The surface this binder covered was mostly helical, with exposed leucines, methionines and phenylalanines interspersed with charged side chains. It belonged to a bacterial HTH TetR-type domain-containing protein, and the binder was a three-helix minibinder of 73 residues. All structures and changes in binding described here were predicted by computer, and none was observed experimentally.

The target sequence: MKMFEKKAATRRSLINAAVTLFSDTGFDKTTMKQIARAGGVGDATVYKYFANKELILLAYFEQCAQDSIDQALASSDFSDFNLHEKMQLLIDLYIETLISEREFVLFCVDKFSNSPLFLLQDALKVQLLFRKVMFDFLSAAEDSGEIPEVPFKGPIANLLAEYVFAVLFFWCKDDSEEFSDTSQMLDLSLGIIVLLLQSGLLNKITEFGGFMFKAQLFNLMTNKSGLMSLLQSSKAGFAGLKL

The starting binder: MSMYLRALAALWLEQVEGDPNATPEERERARREIRRQLERYLEELEAFARRGNFDPIDYAIVRAILRLDDELS

Predicted structure:
């Protein structure tokens, strides 16, 4: 129990020390040895937490995501919020957490465009955090009767997690006063998402789609030419990833 | 299909199609790493499924890629 809490505190200390060093000295000139010393651990011990400094960049985003989730859940009357309000608060808090280091965040986003494959694994951690919380928000909305039972709730929760990243990318390019374009985009798009969930339209679309595409899913499991065709069509936008 | 899986599948397909700029050793290293990432993602999908958070689409696709990867080896 205390060892787990100490390990988490050490991890946080290393992330904060690294972000400070990256901001002061520059990413390229900062070494893992310098990060270890600034974070109060031995030179070899830092590698128990992070294999390289690139992974610390993703750990910063993970730390901010977890802090935003914790802050949203701790908010007064959060359990009384409807689905729109819960998602709005979470995403607003995430942006608010990131905005204090916006220049660093923009550097990170730019650097991720040429990321090695191993960074995809750590980017998945952030996505899984949001997927879990979105699944819980959907479940609470179902239980309260705000929305009908969500078909394919796991995939829907994952789409909502990916939507968070879409809002973040929009925010990164937003040059409006006080990021008002991001605020308006978020409110409007969440309104559409919640209306789709409330209306039962998604239930009808998935019932019809499930009926029409049941054989195709089976074919993906057994037919290599169908799988290859699907993968070719989904390939766009991922040129530039390296191992 | 999730964006994470789309990225992995694109990289896997590149190895299957034969990257003309890569040596045989580079291709084998890349193939092993891509496979490791697919297997890890399958484990995460299975862990979520145990909590009711199942993604049947990604699950089917990951398993299909791994089966085909075995056959092409």
């Amino acid at each position: 129990m205390k060892m787990f809490e100490k390990k988490a505190a050490t991890r946080r200390s290393l992330i904060n020390a690294a972000v400070t060093l990256f901001s002061d000295t520059g990413f390229d000139k900062t070494t893992m040895k310098q990060i270890a010393r600034a974070g109060g651990v031995g030179d070899a011990t830092v590698y128990k937490y992070f294999a390289n400094k690139e992974l610390i960049l993703l750990a910063y985003f993970e730390q901010c995501a977890q802090d935003s989730i914790d802050q949203a859940l701790a908010s007064s009357d959060f359990s009384d919020f409807n689905l729109h309000e819960k998602m709005q608060l979470l995403i607003d808090l995430y942006i608010e957490t990131l905005i204090s280091e916006r220049e660093f965040v923009l550097f990170c986003v730019d650097k991720f465009s040429n990321s090695p494959l191993f960074l995809l694994q750590d980017a998945l951690k952030v996505q899984l955090l949001f997927r879990k919380v979105m699944f819980d928000f959907l479940s609470a909305a179902e239980d309260s009767g705000e929305i009908p039972e969500v078909p394919f709730k796991g995939p829907i929760a994952n789409l909502l997690a990916e939507y968070v990243f879409a809002v973040l990318f929009f925010w990164c390019k937003d040059d409006s006063e006080e990021f008002s374009d991001t605020s308006q985009m978020l409110d409007l798009s969440l309104g559409i998402i919640v209306l789709l969930l409330q209306s039962g339209l998604l239930n009808k679309i998935t019932e019809f789609g499930g009926f029409m595409f049941k054989a195709q899913l089976f074919n993906l499991m057994t037919n290599k030419s169908g799988l290859m065709s699907l993968l070719q069509s989904s390939k766009a936008g991922f040129a530039g990833l390296k191992l | 299909m999730s964006m994470y899986l789309r990225a992995l599948a694109a990289l896997w397909l590149e190895q299957v199609e034969g990257d003309p700029n890569a040596t045989p050793e580079e291709r084998e290293r890349a193939r092993r790493e891509i496979r490791r990432q697919l297997e890890r993602y399958l484990e995460e999908l299975e862990a979520f499924a145990r909590r009711g958070n199942f993604d049947p689409i990604d699950y089917a696709i990951v398993r299909a890629i791994l089966r085909l990867d075995d056959e092409l080896s």

The binder's first helix reached from the target's Glu162 to its Leu231 and Phe238. The second ran along the target's Leu117, Gln121 and Leu128, the following loop met its Arg131, and the third lay against its Met221 and Leu227. Below, residues numbered above 100 are the target's and the rest are the binder's. Each design was made from, and compared with, the best so far, the incumbent.

The first design, Leu13Val + Phe48Asn, was predicted to bind far more weakly than the start. Leu13 had rested against Met228, Leu231 and Gln232, and Phe48 against Leu128, Arg131 and Lys132. The variant had no reliable placement on the target, so its contacts were unknown. Both substitutions removed nonpolar bulk, which plausibly loosened the fit.

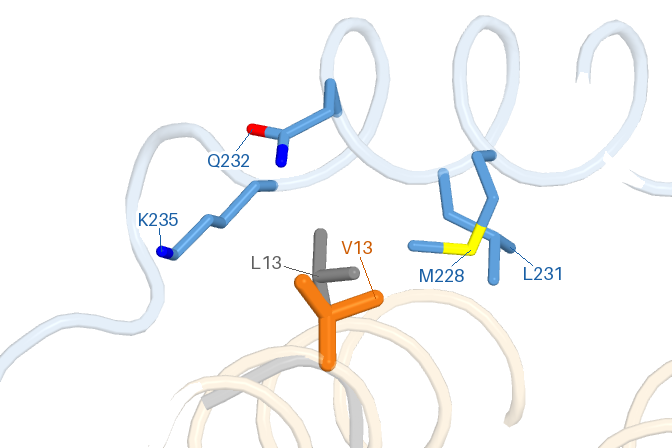
Leu13Val, overlaid on the earlier pose, near Met228, Leu231 and Gln232, with the old side chain gray, the new one orange and target residues blue. In every panel, a dashed line is a polar contact in that particular model; only those that persist from model to model count as bonds in the text.

With Ala7Leu + Asp55Glu + Leu68His, predicted affinity fell sharply and the binding mode became uncertain. Ala7 had touched Phe238, Asp55 had formed a salt bridge with Arg131, and Leu68 had lain against Lys224 and Met228. Glutamate kept the charge but lengthened its reach, while histidine put polarity into a hydrophobic contact. Either might have hurt, as might the extra bulk at position 7.

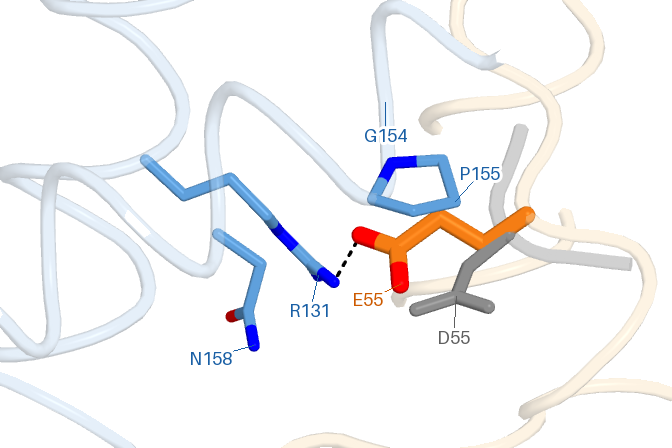
Asp55Glu beside the target's Arg131, Pro155 and Asn158.

Met3Ile + Ala7Gln + Arg40Asp was expected to be a stronger binder. Ile3 preserved methionine's contact and backbone hydrogen bond with Glu162. Gln7 still touched Phe238 and now reached Leu120 too. Arg40 had hydrogen-bonded to the backbone of Gln121, and Asp40 bonded to that residue as well, although elsewhere Ile61 lost contact with Leu230. Glutamine's longer reach may have helped, but no substitution was tested alone. All three were carried forward in the new incumbent.

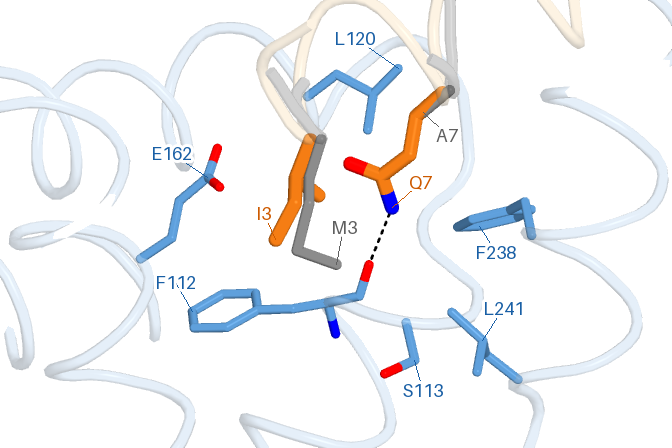
Met3Ile and Ala7Gln with the target's Leu120, Glu162 and Phe238.

Leu11Gln + Ala30Met + Asn53Asp was predicted to bind much more weakly, and no dependable complex emerged. Leu11 had packed against Leu117, which Ala30 only grazed, while Asn53 had hydrogen-bonded to Arg131 and touched Phe135. A polar amide or a bulky methionine beside Leu117 could have disturbed that nonpolar patch.

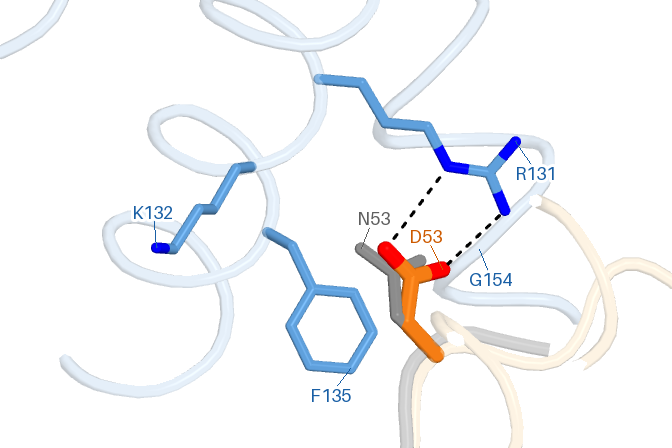
Asn53Asp near the target's Arg131, Lys132 and Phe135.

Predicted affinity dropped steeply for Glu14Asp + Asp55His + Glu71Asp, whose position on the target was unresolved. Glu14 had only brushed Lys235, but Asp55 and Glu71 had made salt bridges with Arg131 and Lys224. Histidine removed the negative charge from the first bridge, and the shorter aspartate may have strained the second.

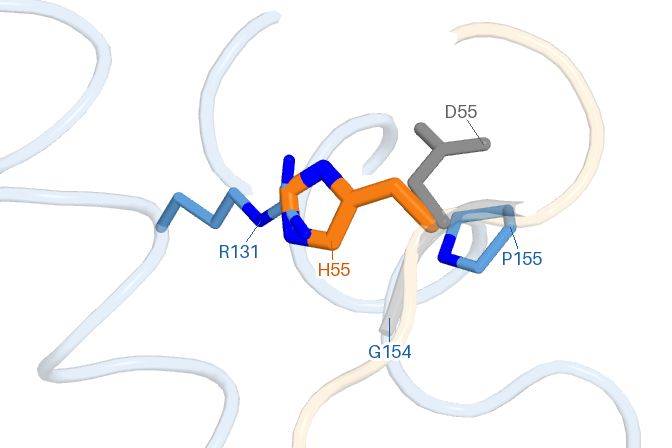
Asp55His, overlaid on the earlier pose, near the target's Arg131 and Pro155.

Val16Arg + Asn53Asp was expected to be a far weaker binder and could not be placed with confidence. Val16 had lain at the edge of Met228, so arginine brought a long, charged chain toward a hydrophobic surface. That was a possible cause, but it could not be separated from the change to Asn53, a hydrogen-bonding partner of Arg131.

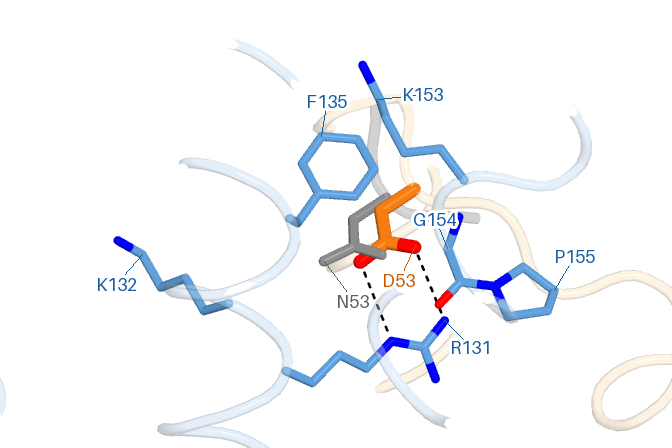
Asn53Asp with the target's Arg131, Phe135 and Pro155.

For Ile3Leu + Asp55Leu + Arg67Leu, predicted affinity fell a long way, leaving no trustworthy geometry. Ile3 had bonded to Glu162 through its backbone, which leucine could in principle also do. Leucine could not, however, reproduce the salt bridge from Asp55 to Arg131 or the hydrogen bond from Arg67 to the backbone of Met221, making those the likelier losses.

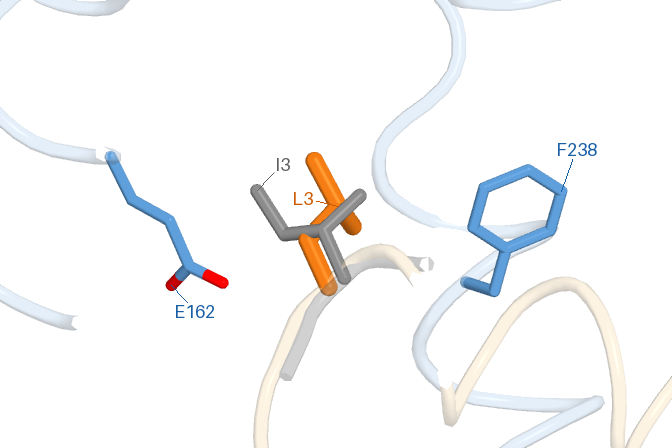
Ile3Leu, overlaid on the earlier pose, with the target's Glu162 and Phe238.

Tyr4Leu + Ile34Tyr was predicted to bind far more weakly, without settling into a clear arrangement. Tyr4 had covered Leu120 and Leu124, and Ile34 had met Leu117. Removing a ring at one position and adding one at the other may have left a gap and a crowded spot along these leucines.

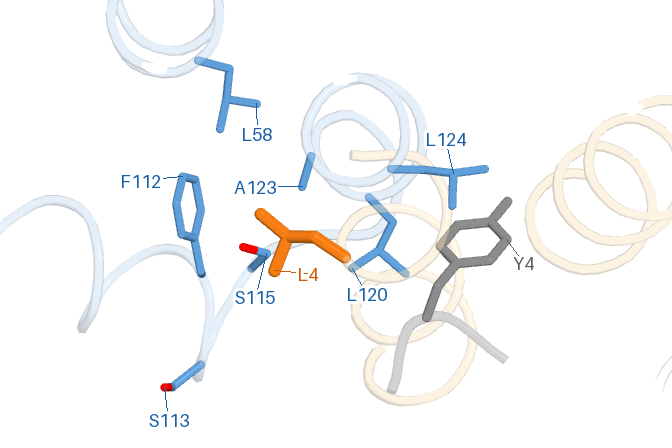
Tyr4Leu, overlaid on the earlier pose, near the target's Leu120 and Leu124.

A much weaker binder was expected from Ser2Glu + Arg6Ile + Ala30Ser, and its docking was uncertain. Ser2 had sat lightly against Asn158 and Glu162, Arg6 had touched Ser234, and Ala30 had skimmed Leu117. A new negative charge near Glu162 might have been repelled, though these modest contacts did not clearly explain so large a loss.

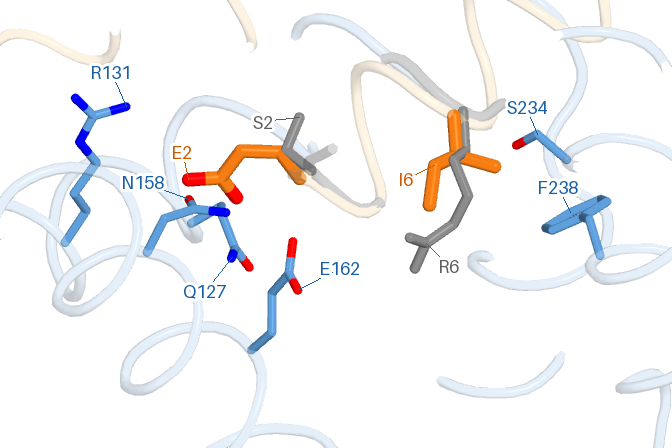
Ser2Glu and Arg6Ile, overlaid on the earlier pose, with the target's Asn158, Glu162 and Ser234.

Met1Asn + Arg6Tyr + Phe48Gln brought a large fall in predicted affinity and no credible complex. Met1 had been marginal to Ser234, which Arg6 contacted more fully. Phe48 had spanned Leu128, Arg131 and Lys132, and here, as in the first design, an amide replaced it. That hinted at a need for a nonpolar side chain.

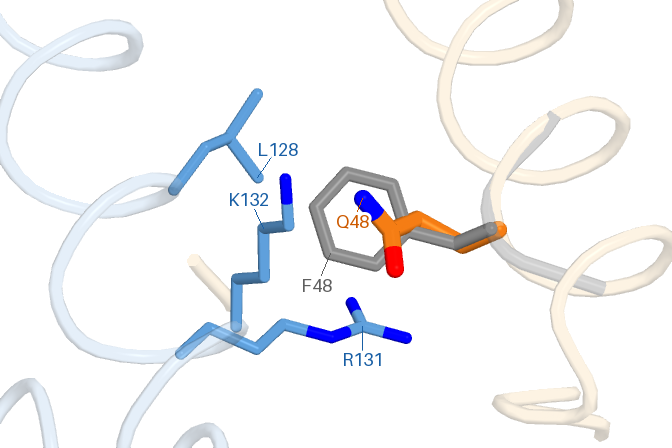
Phe48Gln, overlaid on the earlier pose, beside the target's Leu128, Arg131 and Lys132.

Ser2His + Gly52Trp + Pro56Gln was predicted to bind much more weakly, with its orientation left in doubt. Ser2 and Gly52 had made only glancing contacts, the latter with Phe135, whereas Pro56 had nestled against Phe152 and Pro155. Glycine permits unusual backbone angles and proline restricts them, so replacing both may have reshaped the loop leading into the third helix.

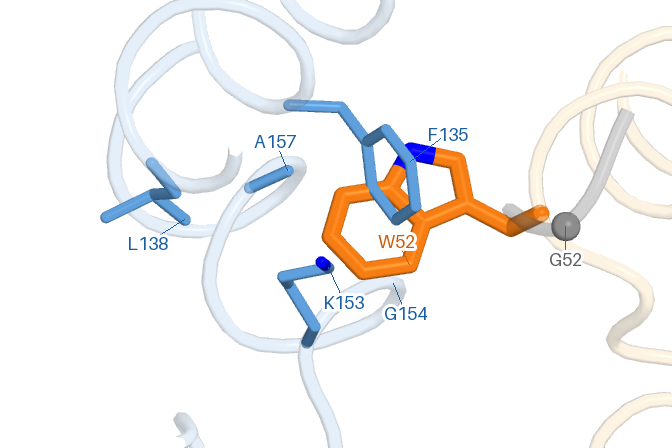
Gly52Trp, overlaid on the earlier pose, near the target's Phe135, Lys153 and Gly154.

Predicted affinity rose with Phe48Met + Asn53Asp. Met48 stayed against Arg131, though it gave up the ring's contacts with Leu128 and Lys132. Asp53 exchanged asparagine's hydrogen bonds to Arg131 for a salt bridge and still touched Phe135. Elsewhere, Leu8 gained contact with Leu120, and Asp55 packed against Arg131. A second carboxylate plausibly suited that arginine, and the earlier losses involving Asn53Asp may have come from its companions. Both substitutions entered the incumbent.

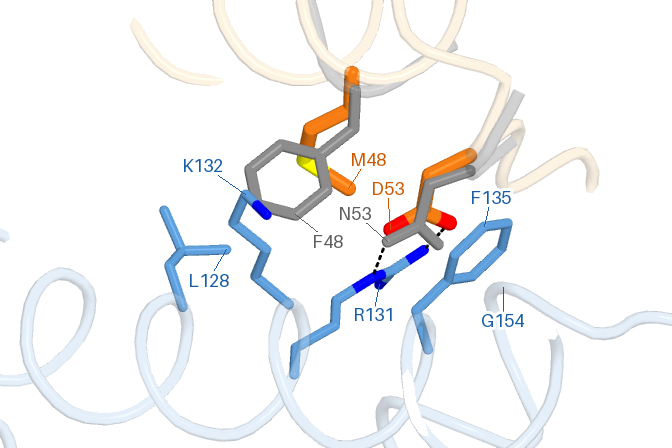
Asn53Asp and Phe48Met with the target's Leu128, Arg131 and Phe135.

Leu11Gln + Asp19Gly + Arg51Trp was expected to be a far weaker binder, and its contacts could not be read reliably. Neither Asp19 nor Arg51 had touched the target consistently. Leu11 had, at Leu117, so suspicion fell on making it polar, although effects on the binder's own fold remained possible.

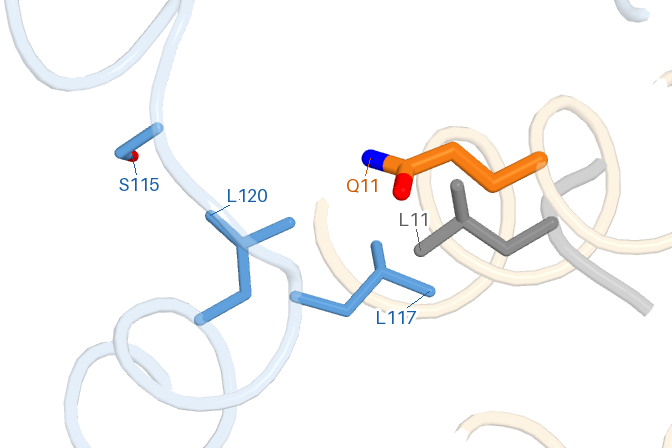
Leu11Gln near the target's Ser115, Leu117 and Leu120.

Ser2Asp + Arg36Lys was predicted to bind far more weakly and lacked a well-defined position. Aspartate brought negative charge to a site bordering Glu162, while lysine may have been unable to match the hydrogen bond from Arg36 to Gln121. Every replacement for Ser2 had been larger, so limited room was another possibility.

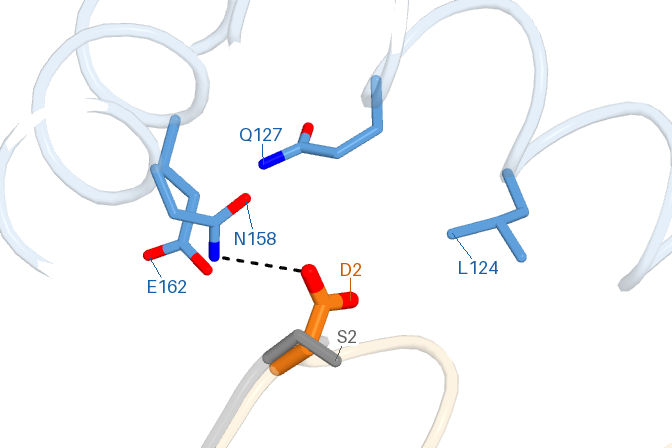
Ser2Asp beside the target's Asn158 and Glu162.

With Leu11Gln + Arg51Trp, predicted affinity fell heavily. Gln11 still touched Leu117 and added a hydrogen bond to the backbone of Ser115. Trp51 lay against Lys132 and Phe135, where arginine had made no lasting contact, and Ile3 reached Phe238. These added contacts did not explain the loss. One possibility was that burying an amide cost more than its hydrogen bond repaid.

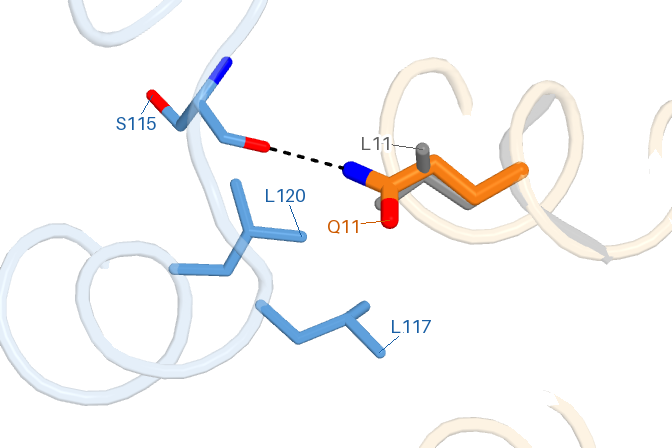
Leu11Gln with the target's Ser115, Leu117 and Leu120.

Gln7Ala + Asp53Ile was expected to be a much weaker binder, with no convincing fit to the target. Gln7 had spanned Leu120 and Phe238, a reach alanine had lacked in the starting design. Isoleucine could not keep the salt bridge from Asp53 to Arg131. Either loss could have mattered.

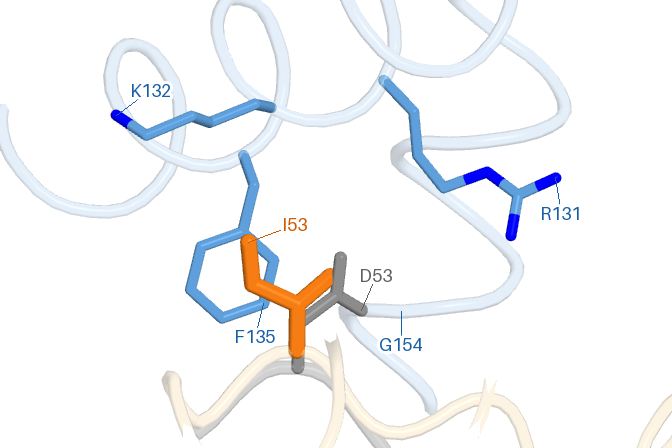
Asp53Ile near the target's Arg131 and Phe135.

Glu14Asp + Gln15Val + Arg51Trp was predicted to bind more tightly and became the incumbent. Asp14 formed a salt bridge with Lys235, where glutamate had no consistent contact. Position 15 made no lasting contact as either residue. Trp51 again lay against Lys132 and Phe135, a reasonable setting for a broad aromatic ring. Credit could not be divided, but this result suggested that Leu11Gln had been the liability in the earlier tryptophan designs.

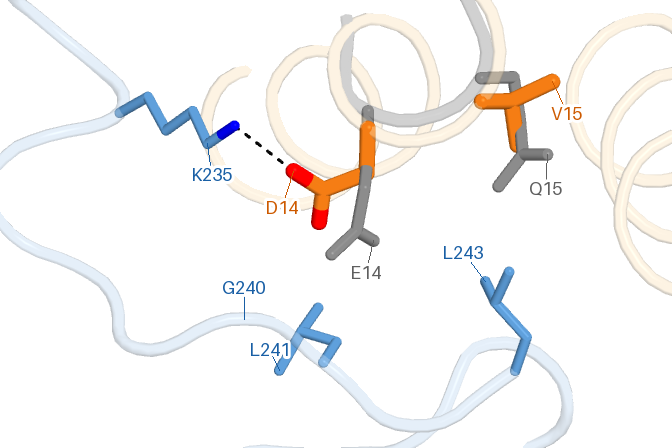
Glu14Asp and Gln15Val with the target's Lys235, Leu241 and Leu243.

That design was the best overall, with a confidently modelled interface and a predicted affinity far above the start. It carried Met3Ile + Ala7Gln + Glu14Asp + Gln15Val + Arg40Asp + Phe48Met + Arg51Trp + Asn53Asp.

Its sequence: MSIYLRQLAALWLDVVEGDPNATPEERERARREIRRQLEDYLEELEAMARWGDFDPIDYAIVRAILRLDDELS

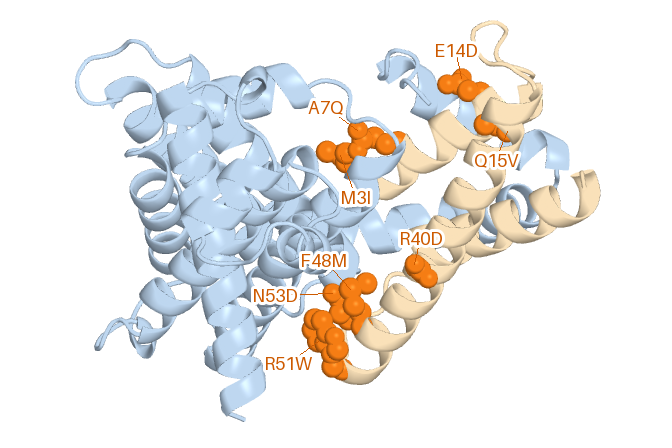
The whole final complex, with the target pale blue, the binder pale orange and side chains that differ from the start as orange spheres.

The predictions favored a hydrophobic core of contacts with well-placed charges around it. On the binder, Tyr4, Leu11 and Ile34 covered the target's Leu117, Leu120 and Leu124, while Trp12, Leu13 and the nonpolar face of the third helix covered the stretch from Met221 to Leu231. Position 48 suited methionine or phenylalanine, position 51 accommodated tryptophan against Phe135, and glutamine at 7 reached both Leu120 and Phe238. Aspartates at 53 and 55 paired with the target's Arg131, and one at 14 with its Lys235. Arg36 and Asp40 hydrogen-bonded to Gln121, and Arg67 to the backbone of Met221.

The predictions disfavored designs with an amide at 11 or 48, any tested replacement for Asp55, a larger or acidic residue at 2, or the loss of Gly52 and Pro56 together. Because substitutions always came in groups, these preferences remained inferences, best supported where the same pattern recurred with different partners.